Target, the gamma subunit of a bacterial 2-oxoacid:ferredoxin oxidoreductase: MTKEVIVAGFGGQGIVSSGIILAYAGMFEDRHVTFFPSYGAEMRGGTANCSVVISSSPVASPIVAEPDVLIIMNEPSLLRFEPRLKPNGLLLYNKTLIKSEPKRSDITIIPVPANAIAEELGQGRIANMVMLGVLAKKTGILQLATLKKAQRIRYKKASEEQLSLNDQALERGYSFL

Starting binder, a 76-residue minibinder: SQIEEFEKFVEVLDEFEPALEEAMEKGKGLEELEKILEEFREAMATALKFDIDPEVLKKVIAGLEGYIKELEKMLQ

A model of the two together, with the target as the first chain:
């Protein structure tokens, strides 16, 4: 089984960190993993994106042309990446911050009130953790417990209070469905 | 190990991204920035291993450390 994932949004929304967490989690579950952060002209507009491939088989390339899953945190990224999603692919988008409606009818679309949920926990900036929780529940490609372990490695210098909030955000995303 | 080298890569990446963002925001050395970004993109794309390969990561890390120094010089 192979899942090709793109995470995209504004800088400051934890886009690259989300990819790093996915990569750690894939490695912890003994999968083949690639990780490819994109740095280019889009940074001048404040956007970021990151590609992660998680597979039970060897992966030939870190480049993801047609993802299986999109995690979209802002309007510009929705417009850019929705057309690239495979037919029958999964679009997870942050409906708290994105006013537009996705246009594809051949995909599964899950609007997630990620920032609203994050703000209920006391920090809007953990909305990316909510989205990763939804990914885990919907796809089953990675276990919730593994994502908790991975985020604790990614943020190993953070306080236990912050690490616990990240875990709660993952849990809220997982239970959202 | 794969995980140890990936952790080192992440640490260097955490230093690289803010320097790159500042350079892009200030608009300094845009042609040089495009070269750095193209070289980084090619280095990551040529890492066509099935896993994150520690030896490839060591080379990418060294390249990133060099780019950080170039960015710091541009921002002076």
């Amino acid at each position: 089984m192979t899942k090709e994932v793109i995470v995209a949004g504004f800088g400051g929304q934890g886009i690259v960190s989300s990819g790093i967490i996915l990569a750690y989690a894939g490695m912890f579950e003994d999968r083949h993993v690639t990780f490819f952060p994109s740095y280019g002209a889009e940074m001048r507009g404040g956007t970021a994106n990151c590609s992660v491939v998680i597979s039970s088989s060897p992966v030939a390339s870190p480049i993801v042309a047609e993802p299986d899953v999109l995690i979209i945190m802002n309007e510009p990224s929705l417009l850019r990446f929705e057309p690239r999603l495979k037919p029958n692919g999964l679009l997870l988008y942050n409906k708290t911050l994105i006013k537009s409606e996705p246009k594809r009818s051949d995909i599964t679309i899950i609007p997630v009130p990620a920032n609203a949920i994050a703000e209920e926990l006391g920090q809007g900036r953990i909305a990316n953790m909510v989205m990763l929780g939804v990914l885990a529940k919907k796809t089953g490609i990675l276990q919730l417990a593994t994502l908790k372990k991975a985020q604790r490695i990614r943020y190993k210098k953070a306080s236990e209070e912050q690490l616990s909030l990240n875990d709660q955000a993952l849990e809220r995303g997982y239970s959202f469905l | 190990s794969q995980i140890e080298e990936f952790e080192k890569f992440v640490e260097v990446l955490d230093e690289f991204e803010p320097a790159l963002e500042e350079a892009m925001e200030k608009g300094k050395g845009l042609e040089e920035l495009e070269k750095i970004l193209e070289e980084f993109r090619e280095a990551m794309a040529t890492a066509l291993k099935f896993d994150i390969d520690p030896e490839v990561l060591k080379k990418v890390i060294a390249g990133l450390e060099g780019y950080i120094k170039e960015l710091e010089k541009m921002l002076q």

The site spanned a helical face of the target (I20, A23, Y24, M27, F28), a strand from H32 to P37, and the stretch from Y39 to R44. The binder's first helix lay across the helical face and reached target Y39, while its second helix and the following loop ran along the strand. All structures here were computed, and each effect on binding came from a calculated assessment of the interface, with no experiment behind it.

The first mutant, L48I, was predicted to be neutral. In the second helix, the leucine had rested against target S61 and P62, and the isoleucine leaned on target F35 instead. One nonpolar contact apparently made up for the other, and the starting sequence remained the working design.

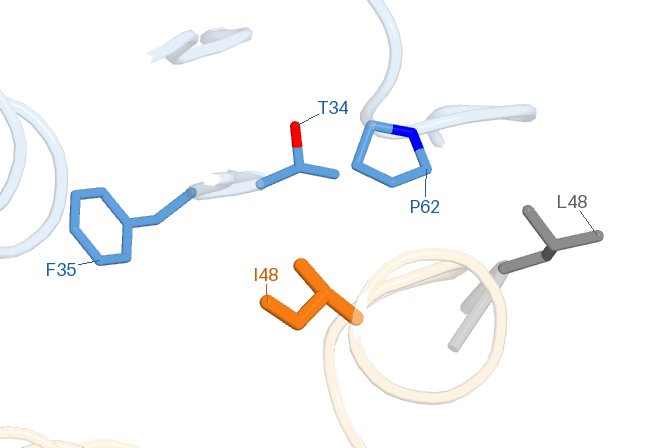
L48I near target T34, F35 and P62, with the old binder laid onto the new pose, the old side chain gray, the new one orange and target residues blue. The close-ups each come from a single predicted structure, whose polar contacts are dashed; the text counts only contacts that most of the models share.

E7A/L33I/F50L gave a predicted gain and became the working design. Binder E7 had lain against target Y24, which alanine only grazed. Position 33 made no lasting contact with either side chain, and loop position 50 stayed at the fringe of target V59 and A60. These contacts did not explain the gain, and no single replacement could be credited.

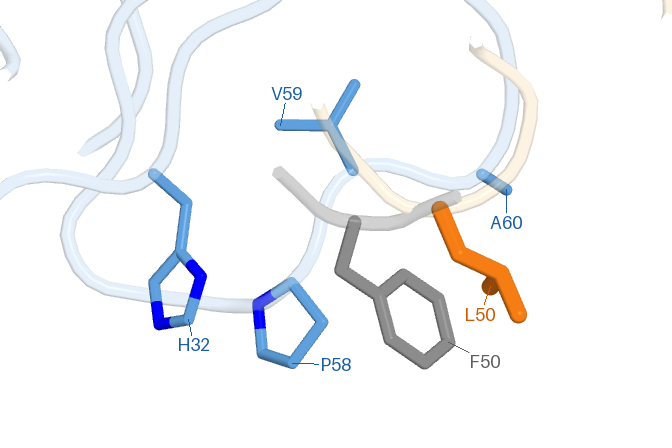
F50L beside target H32, P58, V59 and A60.

F6I/L13F/F16A ranked far worse, and the mutant could not be placed reliably on the target. All three positions lay in the first helix. F6 had nestled among target I20, A23, Y24, M27 and F35, L13 had bridged target F35 and Y39, and F16 had touched Y39. Reshaping so much of the nonpolar face probably spoiled the fit, though the individual effects could not be separated.

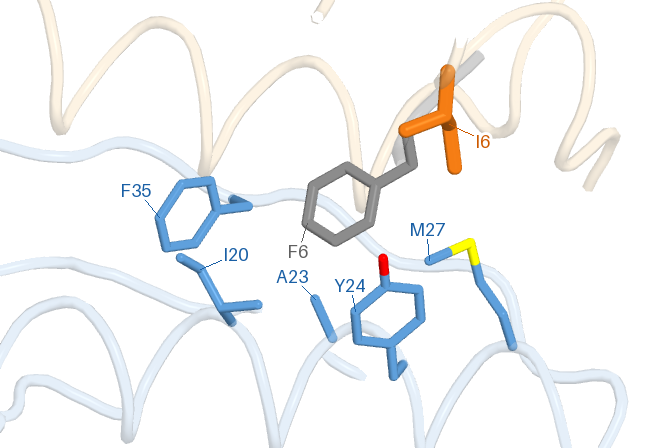
F6I among target I20, A23, Y24, M27 and F35, with the mutant laid onto the earlier pose.

L20K/A45M/I52F brought a large predicted loss. Binder L20 had covered target Y39 and M43, whereas lysine merely brushed M43. M45 added target F36 and P62 to the alanine's contact with I63. In the loop, F52 reached target F35 but lacked the backbone hydrogen bond that I52 made with target V33. The added bulk evidently did not compensate for what was lost.

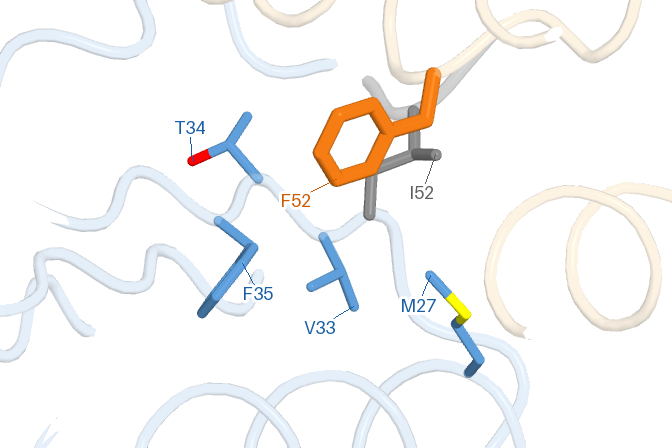
I52F with target M27, V33, T34 and F35.

I3A/R41H was predicted to be neutral and was not kept. Alanine gave up most of the isoleucine's contact with target M27 and F28. In the second helix, histidine replaced a loosely engaged arginine, settled against target F36, S38 and Y39, and hydrogen-bonded to the backbone of target P37 and Y39. The two changes may have cancelled, or both may have mattered little.

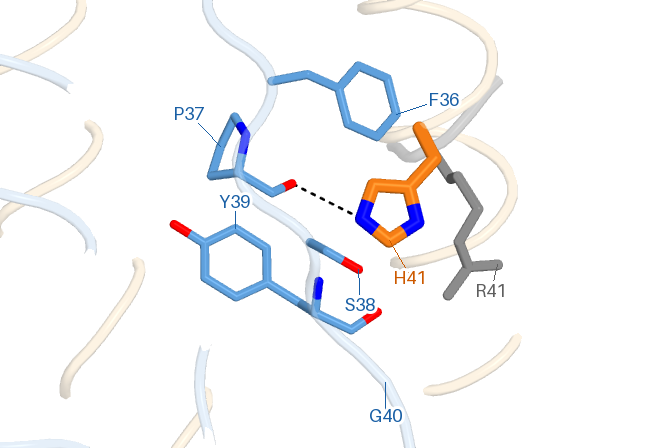
R41H along target F36, P37, S38, Y39 and G40.

M44I ranked worse. Both side chains met target F36 from the second helix, but the mutant lost the backbone hydrogen bond between binder I52 and target V33. A flexible methionine may fit beside the strand more easily than isoleucine, which branches close to the backbone.

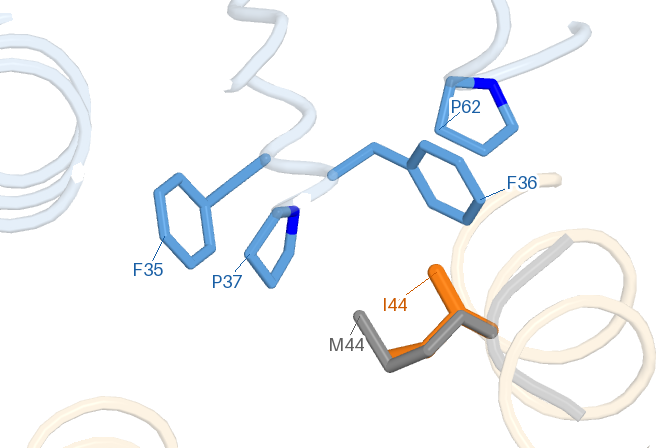
M44I near target F35, F36, P37 and P62.

F6L was predicted to be strongly deleterious. Leucine still reached target I20, Y24 and F35 but no longer A23 or M27, and binder L13 came away from F35. New contacts elsewhere did not make up the difference. The pocket between the target's helix and strand seemed to need the breadth of an aromatic ring, beyond simple hydrophobicity.

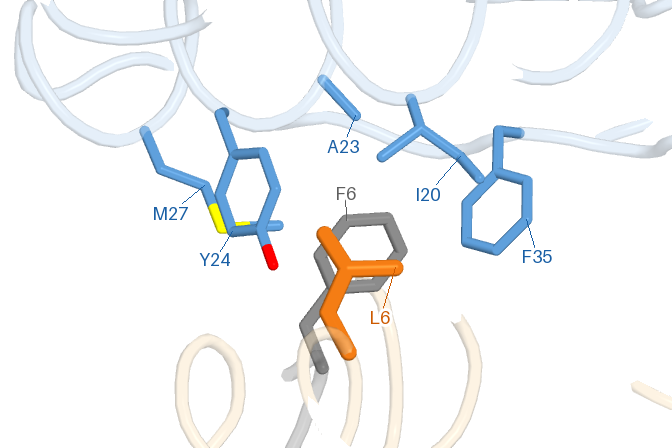
F6L among target I20, A23, Y24, M27 and F35.

For E17L, the predicted loss was large. This first-helix glutamate had both touched target Y39 and hydrogen-bonded to it. Leucine kept the touch and added target V16, but its side chain cannot form a hydrogen bond, and binder L13 also slipped off Y39. The tyrosine likely needed a polar partner here more than extra nonpolar surface.

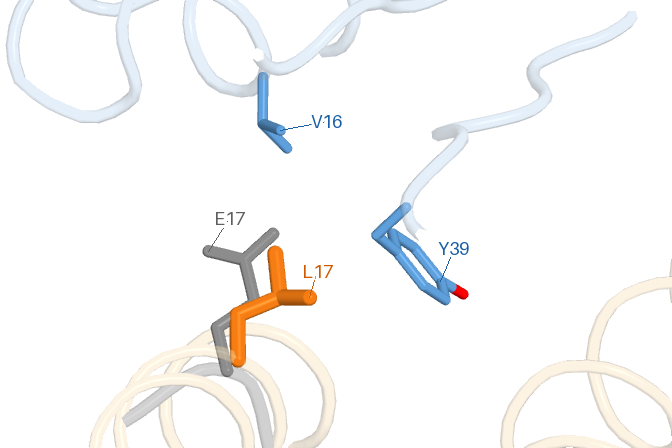
E17L beside target V16 and Y39.

F40I also ranked far worse. From the second helix, the phenylalanine had lain against target P37 and Y39, while isoleucine made no sustained contact with the target. Aromatic rings sit well against proline and tyrosine, and the shorter side chain probably could not span the gap.

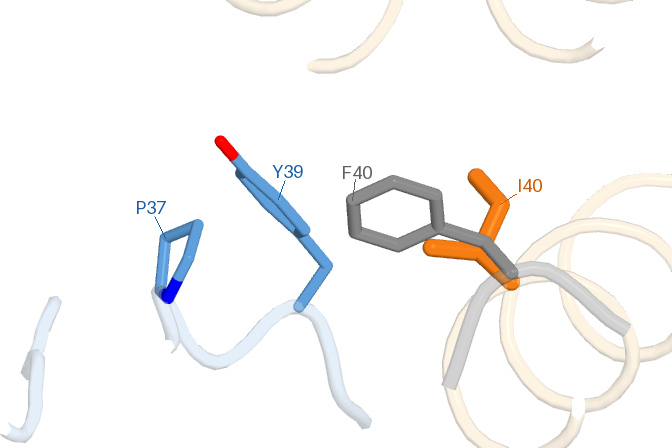
F40I facing target P37 and Y39.

L20Q produced a large predicted loss. Glutamine stayed against target Y39 and hydrogen-bonded to the backbone of target G40, but left M43. Binder L13 and E17 both lost hold of Y39, including the E17 hydrogen bond. As the earlier lysine had hinted, a polar side chain here seemed to disturb the arrangement around the tyrosine, even when it found a partner of its own.

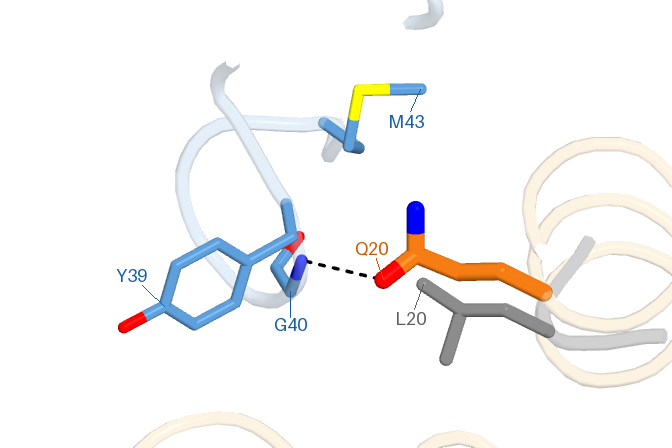
L20Q with target Y39, G40 and M43.

E11L/I52V was predicted to be deleterious. Binder E11 had been at the edge of contact with target K156, and leucine found no stable partner. V52 preserved the backbone hydrogen bond to target V33 but lost the isoleucine's snug fit against V33 and T34. Either the missing charge or the smaller loop side chain could have been responsible.

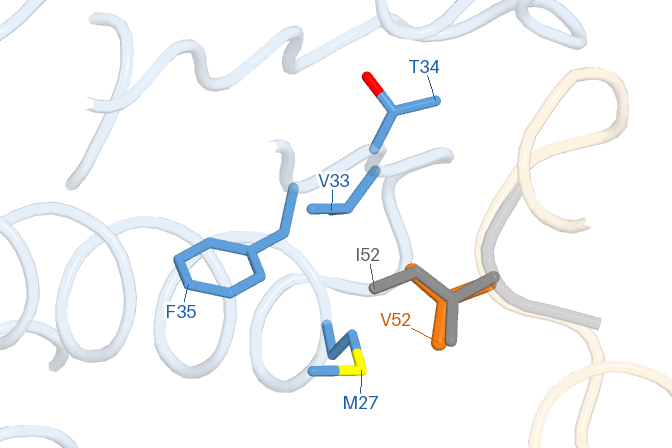
I52V near target M27, V33, T34 and F35.

With L37H, the mutant ranked far worse. The second-helix leucine had covered target Y39 and G40. Histidine stayed on Y39 and hydrogen-bonded to its backbone, but lost G40. As at position 20, a new hydrogen bond appeared to be a poor exchange for a well-fitted leucine beside this loop.

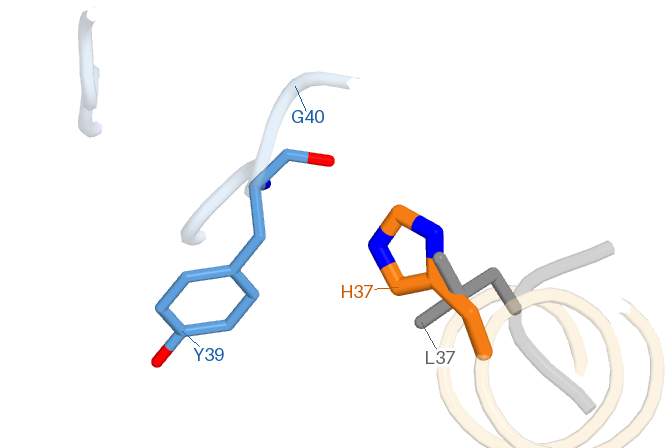
L37H against target Y39 and G40.

R41Q/L50I gave a predicted loss. Glutamine engaged target F36 and the Y39 backbone more closely than arginine had, while I50 lost the leucine's faint contact with target V59 and A60. Binder F40 also parted from target P37. That may have contributed, but the loss could not be assigned to either replacement.

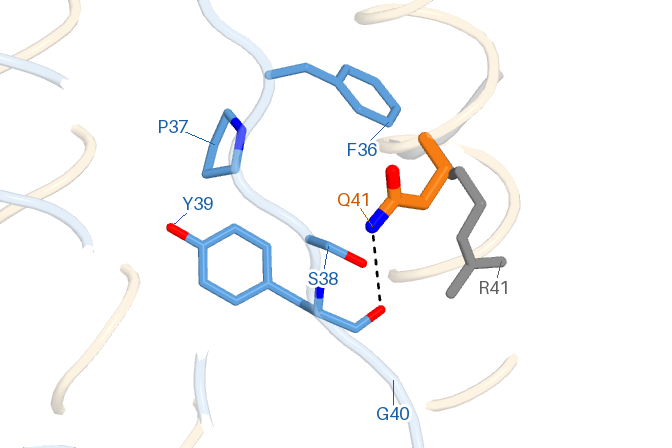
R41Q along target F36, P37, S38, Y39 and G40.

L48G was predicted to be beneficial and was carried into the working design. Removing the side chain at the end of the second helix sacrificed the contact with target P62, but G48 formed a backbone hydrogen bond with target F35. The loop rearranged too: binder L50 took over from I52 as the backbone partner of target V33 and came to rest against M27. Glycine's small size and flexibility probably let the chain pair with the strand edge, which would also explain why isoleucine had offered no advantage.

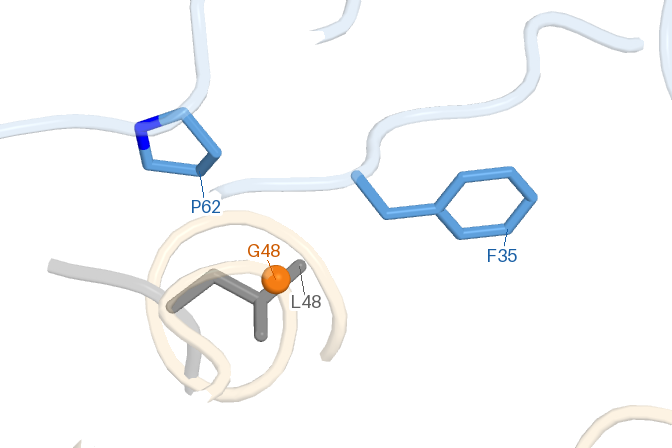
L48G near target F35 and P62.

F6G/D14G/A45L ranked far worse, with no dependable binding pose. The replacements removed the F6 ring from its pocket, eliminated the salt bridge from binder D14 to target R154, and enlarged an alanine close to target F36, P62 and I63. Glycines also tend to destabilize helices. Given F6L, losing the ring might have been enough, but this mutant did not isolate it.

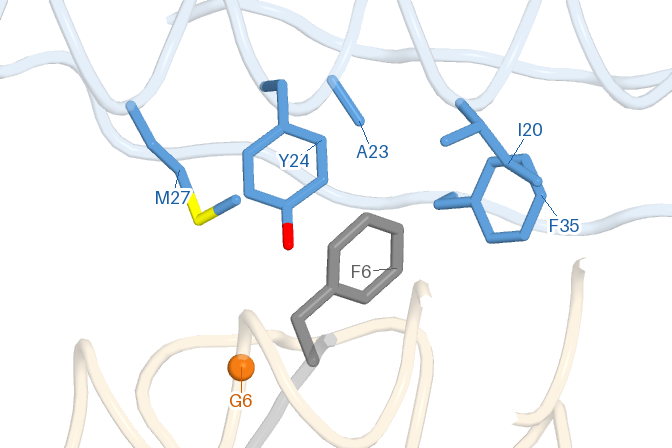
F6G among target I20, A23, Y24, M27 and F35.

A large predicted loss followed E34F/F40Y. Binder E34 had formed a salt bridge with target R44, whereas phenylalanine made no persistent contact. Y40 hydrogen-bonded to target Y39 but lost P37. The whole binder shifted, giving up the V10 contact with target R154 and the E11 salt bridge with target K156. The lost charge, the added hydroxyl or both may have displaced it.

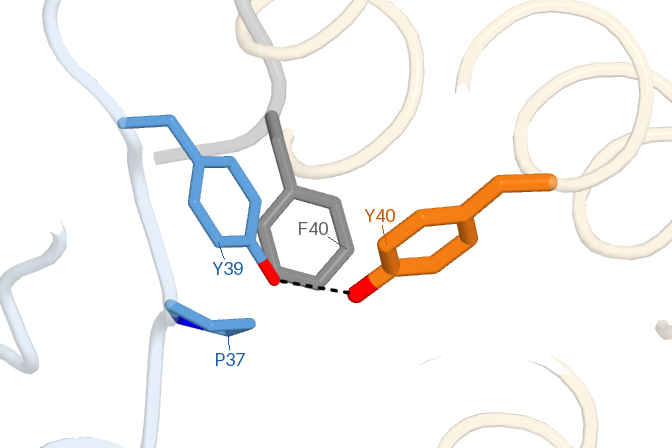
F40Y with target P37 and Y39, the old binder laid onto the new pose.

Q2R/K49N ranked better, and both replacements joined the working design. At the start of the first helix, arginine kept the contact with target M27 and added hydrogen bonds to the backbone of target M27 and R31. In the loop, asparagine exchanged the lysine's contact with target P62 for one with T34 and hydrogen-bonded to the target V59 backbone. Binder D51 also gained a hydrogen bond to the target V33 backbone. These polar links plausibly secured this end of the interface, although each replacement's share was unknown.

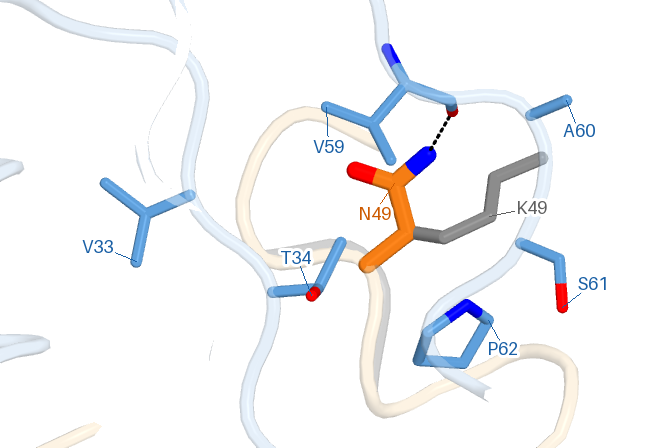
K49N near target V33, T34, V59, A60, S61 and P62.

R41N was predicted to be neutral, leaving the working design unchanged. Asparagine met target F36 just as arginine had, which suggested that neither length nor positive charge was essential at this position.

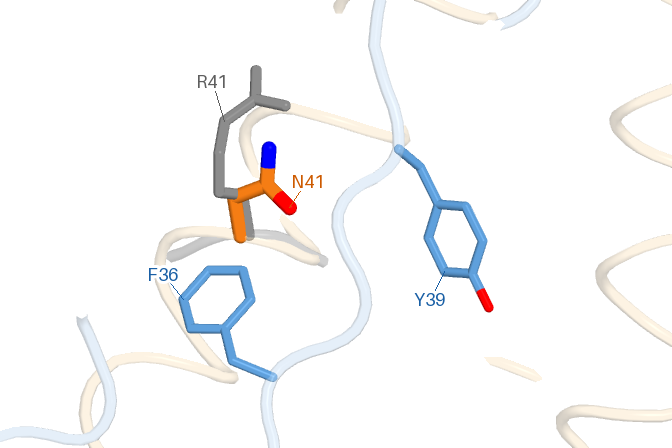
R41N beside target F36 and Y39.

The best design carried Q2R/E7A/L33I/L48G/K49N/F50L. It ranked far better than the start, and its interface was predicted with confidence.

Final sequence: SRIEEFAKFVEVLDEFEPALEEAMEKGKGLEEIEKILEEFREAMATAGNLDIDPEVLKKVIAGLEGYIKELEKMLQ

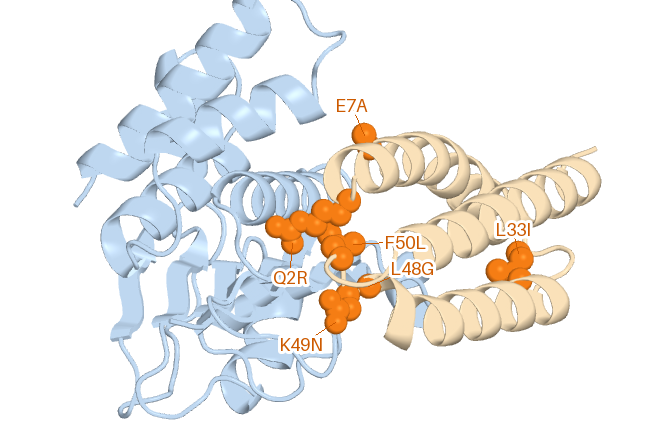
The final complex, with the target pale blue, the binder pale orange and the side chains that differ from the start as orange spheres.

Overall, the predictions favored a closely fitted nonpolar core with two centres. One was binder F6, filling the pocket formed by target I20, A23, Y24, M27 and F35. The other surrounded target Y39, with phenylalanine at binder position 40, leucines at 20 and 37, and glutamate at 17 as a hydrogen-bond partner. Methionine was preferred to isoleucine at binder position 44, against target F36, while position 41 tolerated asparagine as well as arginine.

Along the target strand, the predictions favored backbone pairing, with glycine at binder position 48 and L50 opposite target V33. Binder R2 and N49, tested only together, added hydrogen bonds to the target backbone. Acidic residues at binder positions 11 and 14 complemented target K156 and R154, though neither was tested alone. The changes to avoid were smaller aliphatic side chains in place of F6 or F40, polar ones in place of L20 or L37, and a nonpolar one in place of E17.